The target is a DUF6482 family protein from Pseudomonas aeruginosa.

Target sequence: MNMQDLAGRVQAGHIDALHLVSLEGGIYVLEAQMGGRAYPVEDDLGQPVSLRSVEHARQVLRGLDRVPVSLVS

Starting nanobody, numbered sequentially along the chain: QVQLQESGGGLVQPGGSLRLSCSASGSSFSDYSLGWYRQALGKQRELVANIFTSGSTLYIDSVKGRFTISRDNAKNMVYLQMNSLKPEDTAVYFCNARKLMSVMTPKPYDYWGQGTQVTVSS

The predicted pose of the binder on its target:
Amino acid sequence: MNMQDLAGRVQAGHIDALHLVSLEGGIYVLEAQMGGRAYPVEDDLGQPVSLRSVEHARQVLRGLDRVPVSLVS
Amino acid sequence: QVQLQESGGGLVQPGGSLRLSCSASGSSFSDYSLGWYRQALGKQRELVANIFTSGSTLYIDSVKGRFTISRDNAKNMVYLQMNSLKPEDTAVYFCNARKLMSVMTPKPYDYWGQGTQVTVSS
């Protein structure tokens, strides 16, 4: 799902959690948990949102403060 | 359980190409995020490329434009096409499959192959 779709689903209460998933080497991706499934979070070009740190994730997720973000692995 | 087996490694000259394959047995790949990692002698393992369940791809900067990851869910295969190989690409390459199974306490199911050696030298 892209960031705009994610924002809409957060507002609708459909997102159970956001997971910041480590791919090692300081590379992280976001996965949204919805309906018992994990969905990669993508930009408007359909490319995975990749992040360099938890701080970077907080900047990207500005405005979505009400959804918990957990680090995985 | 998922068991992974890599193939396609070998010795190649700089500028050459190799195609790595990874097959799975035991379970379908369709719900897994799939990746290629590499480990050079004396170094930490590093991501090379990842292909998500959506088909989206992610590459580290040093391989962008030279390497292509792809998946074939019907055959339970993931591939890495490596072009314009350089000596710094020399490493053992590992296939990885990952799936998160729990919403409340996420524990990834994380499977690794045994690796295939790629050596790039003149």

All structures and binding outcomes described here came from computation, and none was measured.

The first mutant changed Arg98 to Tyr in the binder's CDR3, where the arginine only grazed the target's Val21, Ser22 and Leu23. The mutation likely made the nanobody a much tighter binder, and this mutant became the best design so far. Tyr98 packed against target Val21, Leu23 and Glu31 and formed a hydrogen bond with Glu31. Nearby contacts shifted too, with binder Lys107 gaining target Val72 and Ser73. Tyrosine probably suited this mixed surface because it offers a ring to the hydrophobic side chains and a hydroxyl to the carboxylate.

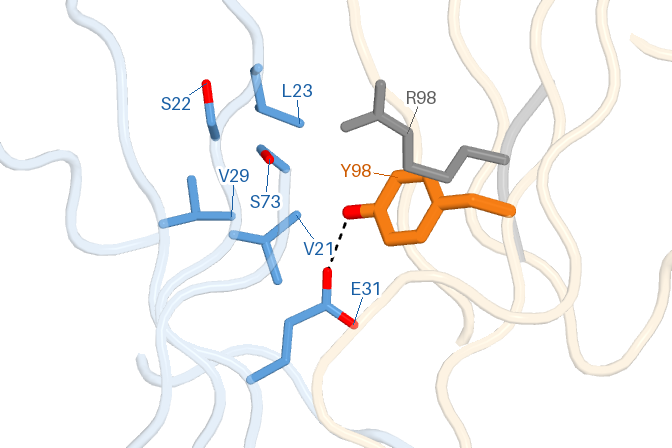
Arg98 (gray) to Tyr (orange), with target residues in blue, including Val21, Leu23 and Glu31. Here and below, any dashes link polar atoms that lie close in one sampled model; the text counts only contacts that most of the models share.

The next mutation was Lys107 to Tyr, also in CDR3. The lysine hydrogen-bonded to the backbone of target Ser22 and lay against Val72 and Ser73. With this change, binding was expected to weaken sharply. No reliable bound structure emerged, but a rigid ring may have been unable to reach the backbone as the flexible lysine did.

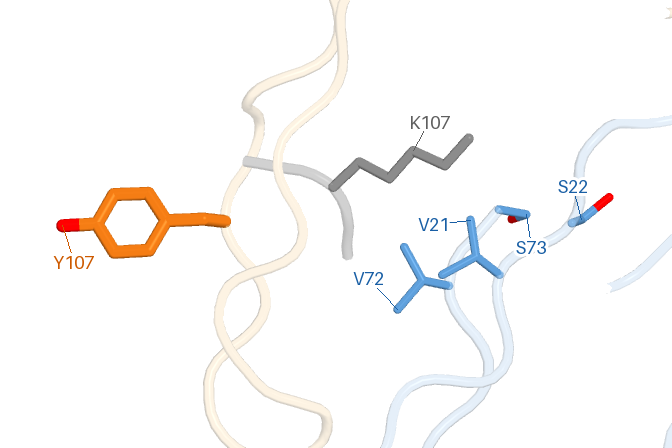
Lys107 to Tyr, overlaid on the earlier design's pose, near target Ser22, Val72 and Ser73.

In CDR1, Ser33 to Asp replaced a residue that just brushed target Glu31. Predicted binding deteriorated greatly, and the mutant could not be placed on the target with confidence. A carboxylate so near Glu31 would plausibly repel it, besides taking more room than serine.

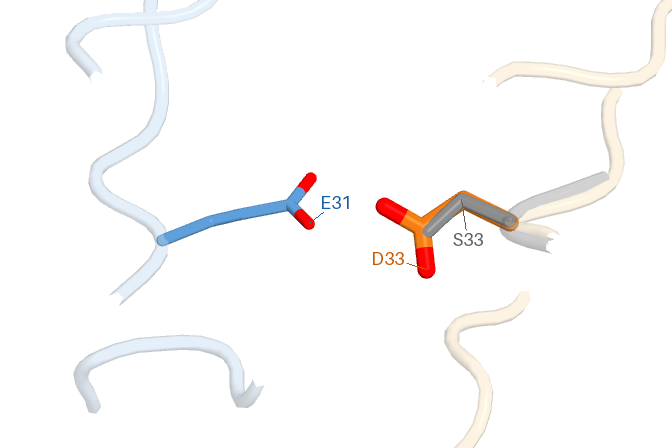
Ser33 to Asp, overlaid on the earlier design's pose, beside target Glu31.

Ser54 to Val altered a CDR2 residue that rested on target Pro40. This likely left the binder neither tighter nor looser than the best design so far, and it was not kept. Valine touched target Tyr39 as well as Pro40, while binder Pro108 replaced Lys107 against target Val72. The position seemed to accept a small side chain whether polar or not.

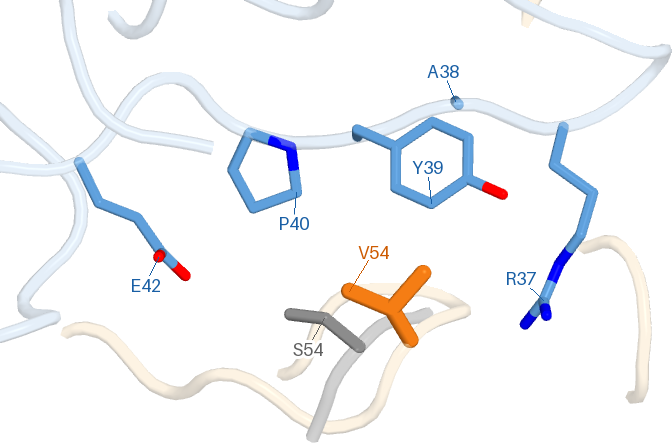
Ser54 to Val, near target Tyr39, Pro40 and Glu42.

Lys107 to Ser shortened the CDR3 side chain that reached the target's Ser22 backbone, Val72 and Ser73. Binding was predicted to weaken severely, and no dependable complex was obtained. Since both a short hydroxyl residue and a large one fared badly, the site probably needed lysine's combination of reach, flexibility and a charged hydrogen-bond donor.

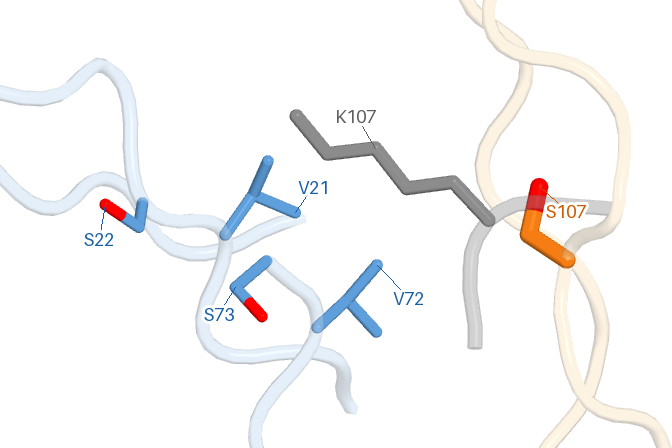
Ser107 in place of Lys107, overlaid on the earlier design's pose, near target Ser22, Val72 and Ser73.

Ser30 to Glu placed a negative charge in CDR1, where the serine made only glancing contact with target Arg37. Computed binding remained comparable, and the mutation was set aside. The glutamate was just as marginal a neighbor and formed no salt bridge, perhaps because both charges stayed well solvated at the rim. Binder Lys107 again lost its packing on target Val72 and Ser73 as Pro108 gained Val72, suggesting that these contacts were exchangeable.

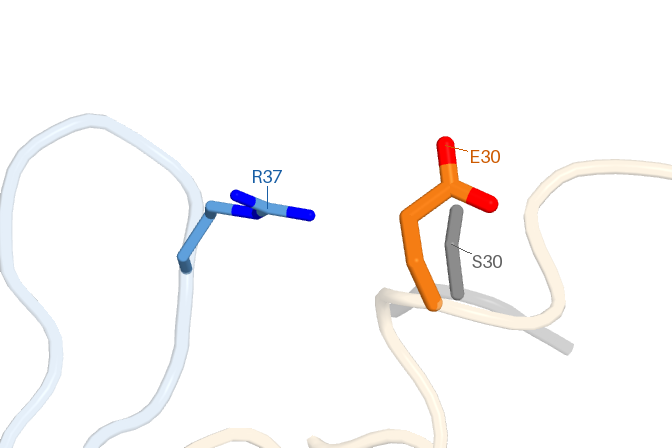
Ser30 to Glu, beside target Arg37.

Met104 to Gly removed a CDR3 side chain that had no consistent contact with the target. The mutation likely made a tighter binder, and it joined Tyr98 in the best design so far. Glycine made no steady contact either, and binder Lys107 stopped packing on target Ser73, so the contacts did not explain the gain. Glycine's backbone freedom may have let the loop settle more comfortably.

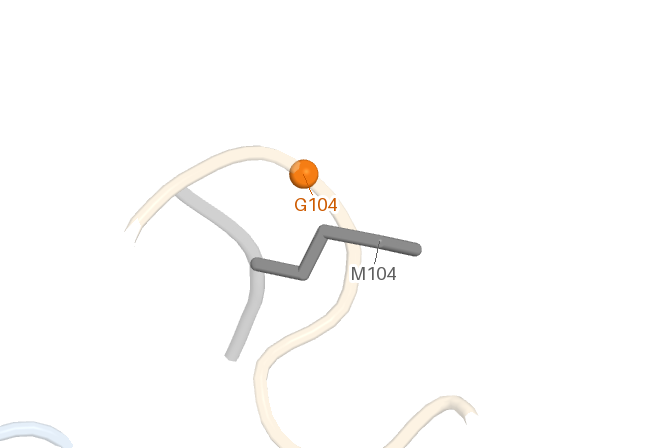
Met104 to Gly, with no target residue close enough to be drawn.

In CDR2, Ser56 to Phe replaced a residue that hydrogen-bonded to target Glu42 and lay against Pro48. Binding was expected to weaken greatly, and the mutant had no well-defined position on the target. Phenylalanine cannot donate a side-chain hydrogen bond, and its ring may also have been too bulky beside Glu42.

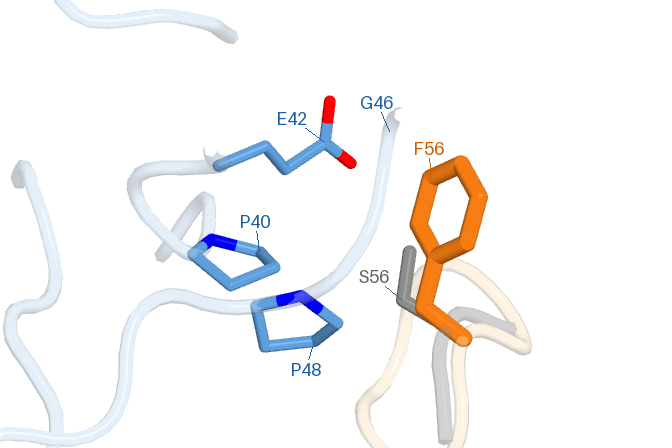
Ser56 to Phe, near target Pro40, Glu42 and Pro48.

Pro108 to Leu changed a CDR3 residue that by then had no lasting contact with the target. Modelled binding deteriorated. Leu108 did reach target Val72, but binder Pro106 lost that residue, and binder Leu100 moved onto it from target Val21 and Glu31. The proline may have been holding the loop in a shape that served its neighbors, which one added contact could not make up for.

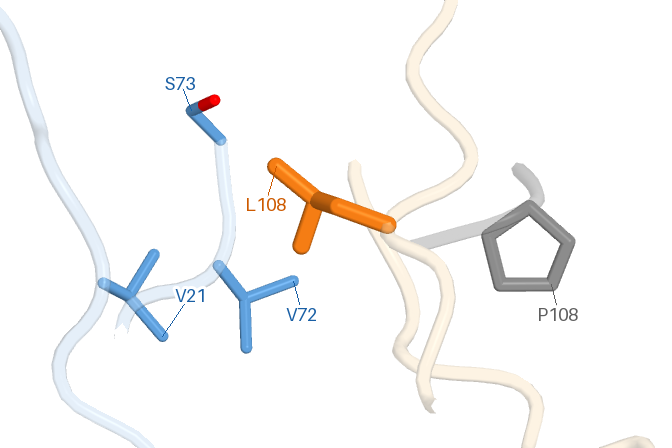
Pro108 to Leu, with the old binder overlaid on the new pose, near target Val21, Val72 and Ser73.

Phe52 to Leu reduced a CDR2 side chain that spanned target Val29, Glu31, Pro40 and Pro48. This likely made the nanobody a far looser binder than the best design so far. Leucine kept only the two prolines. The binder also lost hydrogen bonds from Thr53 to the target's Ala38 backbone and from Tyr98 to target Glu31, along with the packing of its Leu58 on target Ser50. The broad ring apparently both covered this patch and seated the surrounding residues.

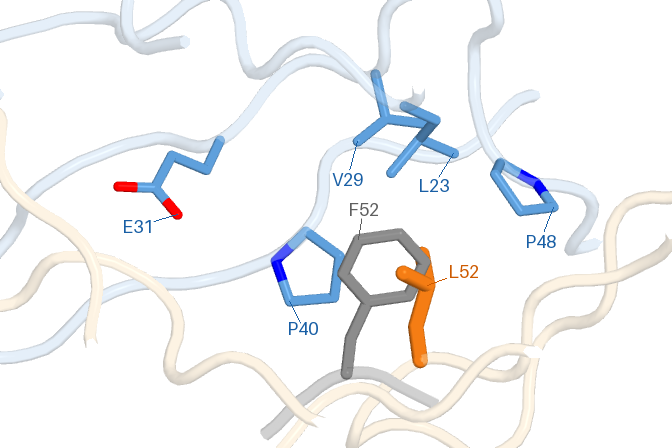
Phe52 to Leu, near target Val29, Glu31, Pro40 and Pro48.

Tyr98 to Leu replaced the CDR3 residue that packed on target Val21, Leu23 and Glu31 and hydrogen-bonded to Glu31. Binding was predicted to weaken markedly, with no trustworthy bound arrangement. Leucine is hydrophobic but shorter than tyrosine and has no hydroxyl, so it probably left Glu31 without this partner.

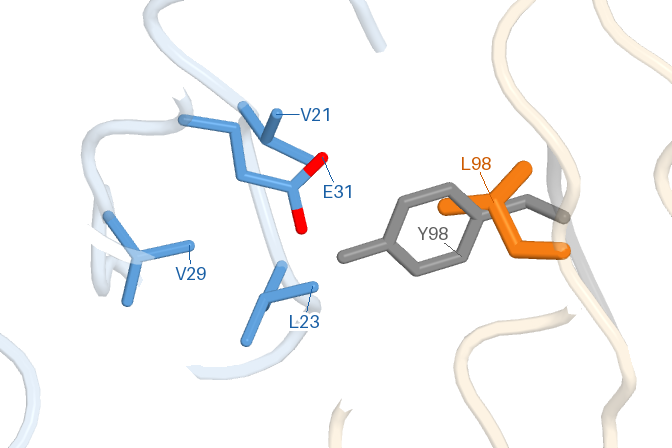
Tyr98 to Leu, near target Val21, Leu23, Val29 and Glu31.

Leu58 to Thr altered a CDR2 residue that rested against target Ser50. Computed binding deteriorated steeply, and the mutant's placement was uncertain. Threonine is shorter and more polar, and may have covered this edge of the site poorly, although one contact hardly accounted for so large an effect.

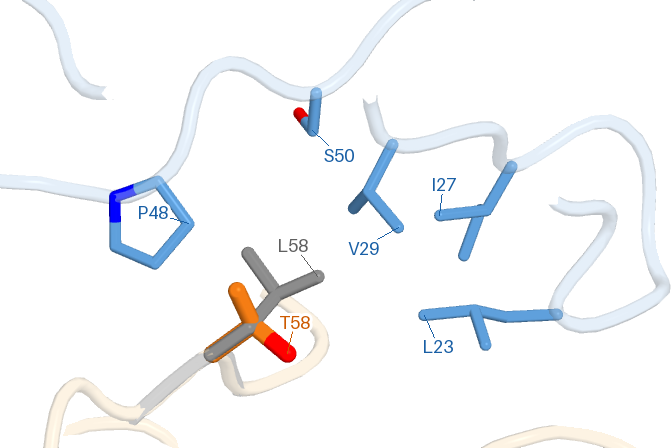
Leu58 to Thr, overlaid on the earlier design's pose, near target Ile27, Pro48 and Ser50.

Leu58 to Asn put an amide of roughly leucine's shape next to the same target residue, Ser50. This likely made a much looser binder, again without a credible complex. Together, the two substitutions suggested that nonpolar character mattered here. Although Ser50 is polar, the target's Leu23, Ile27, Val29 and Pro48 lay nearby.

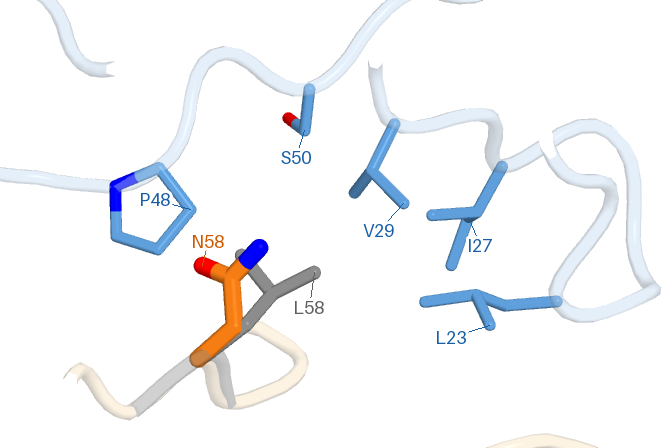
Leu58 to Asn, overlaid on the earlier design's pose, near target Leu23, Ile27, Val29, Pro48 and Ser50.

Asn50 to Tyr enlarged a CDR2 residue that packed on target Leu23. With this mutation, binding was expected to weaken a great deal. Tyr50 still touched Leu23, but binder Tyr98 no longer did, and binder Thr53 and Leu58 lost their contacts with target Ala38 and Ser50. Binder Leu100 gained target Val72. The new ring probably crowded an already occupied surface and displaced its neighbors.

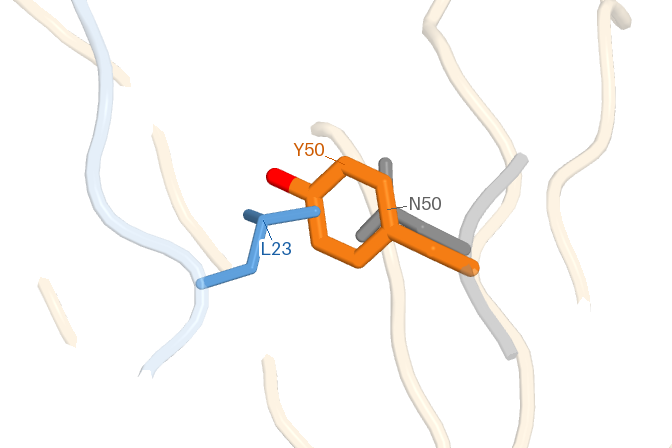
Asn50 to Tyr, beside target Leu23.

Tyr98 to Met put a flexible chain where the CDR3 ring met target Val21 and Leu23 and its hydroxyl bonded to Glu31. Predicted binding deteriorated drastically, and no convincing complex was found. Arginine, leucine and methionine had now all fared far worse than tyrosine, so neither length nor hydrophobicity alone seemed sufficient. These mutants did not separate the ring's contribution from the hydroxyl's.

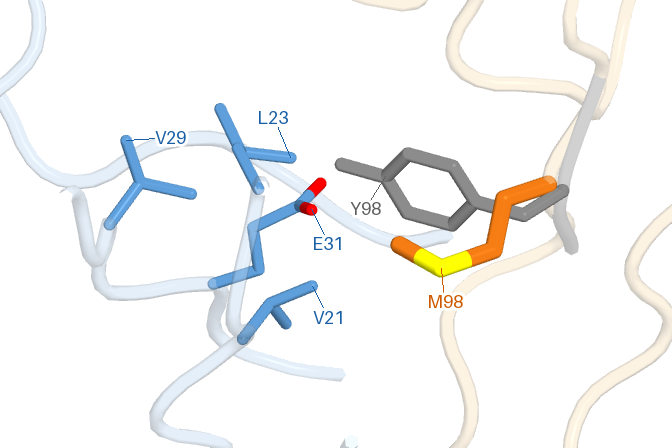
Tyr98 to Met, near target Val21, Leu23, Val29 and Glu31.

Ser33 to His introduced an imidazole at the CDR1 position that lightly touched target Glu31. This likely made the binder far looser than the best design so far, and its bound position was unresolved. Histidine carries no negative charge, so repulsion could not explain both this result and that of aspartate. Lack of room was the more plausible common cause.

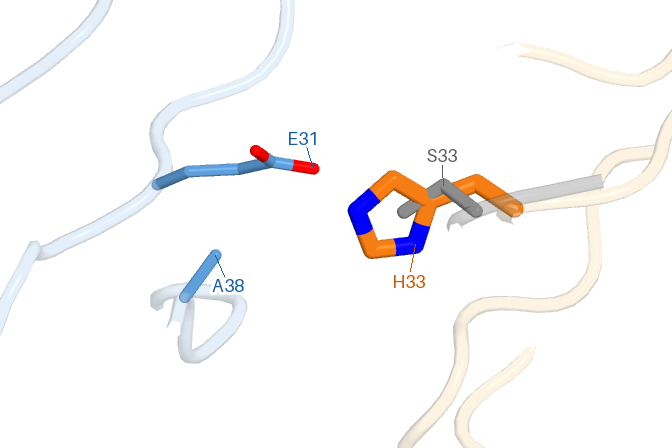
Ser33 to His, near target Glu31 and Ala38.

Leu100 to Ile moved the branch point of a CDR3 side chain that packed on target His19, Val21, Glu31 and Ala38, while its backbone hydrogen-bonded to Gln33. Binding was predicted to weaken. Isoleucine kept His19 and Val21 and gained Val72, but lost Glu31, Ala38 and the hydrogen bond. Binder Ser102 also left target Gln33, and binder Phe52 left target Glu31. Branching next to the backbone may have shifted the loop toward Val72, showing how residues of equal size can fit differently.

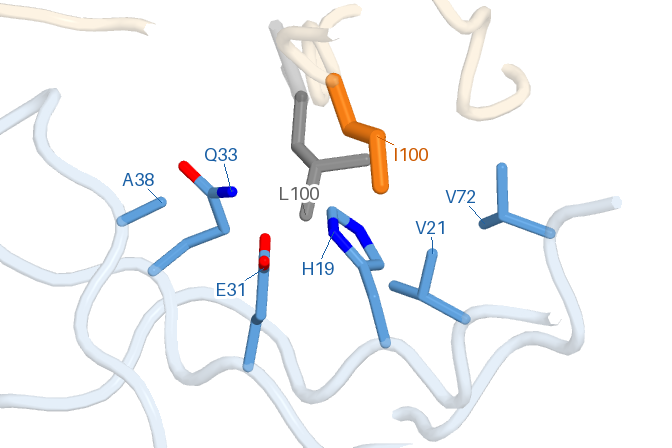
Leu100 to Ile, near target His19, Val21, Glu31, Gln33, Ala38 and Val72.

The best design overall carried two mutations, Arg98 to Tyr and Met104 to Gly. It was predicted to bind far better than the starting nanobody, with a confidently modelled interface.

Final sequence: QVQLQESGGGLVQPGGSLRLSCSASGSSFSDYSLGWYRQALGKQRELVANIFTSGSTLYIDSVKGRFTISRDNAKNMVYLQMNSLKPEDTAVYFCNAYKLMSVGTPKPYDYWGQGTQVTVSS

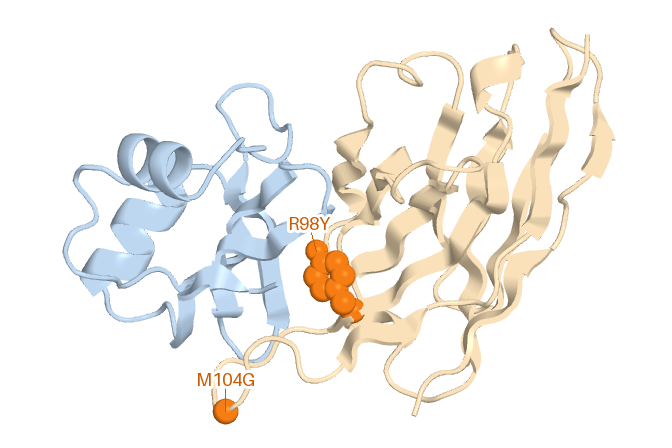
The final complex, with the target in pale blue, the binder in pale orange and the mutated positions as orange spheres.

The predictions favored a binder that covered the target's hydrophobic strand residues while supplying hydrogen bonds to the polar groups among them. At the center, they called for tyrosine at binder position 98 against target Val21, Leu23 and Glu31, a broad aromatic ring at 52 over target Val29, Pro40 and Pro48, and leucine at 100 between target His19 and Ala38. Around these, they favored a nonpolar leucine at binder position 58, a small donor at 56 for target Glu42, and lysine at 107, which in the final model bonded to the target's Ser73 backbone. Framework Tyr37, Arg45 and Leu47 of the binder engaged target Leu23, Glu24 and Ile27, including a salt bridge from Arg45 to Glu24, but were never varied.

Glycine at binder position 104 and proline at 108 were preferred, probably for the shape of CDR3, while positions 30 and 54 tolerated the substitutions tried without gain. The predictions argued against added bulk at binder positions 33, 50 and 56, polar residues at 58, isoleucine at 100, and aliphatic replacements for the rings at 52 and 98.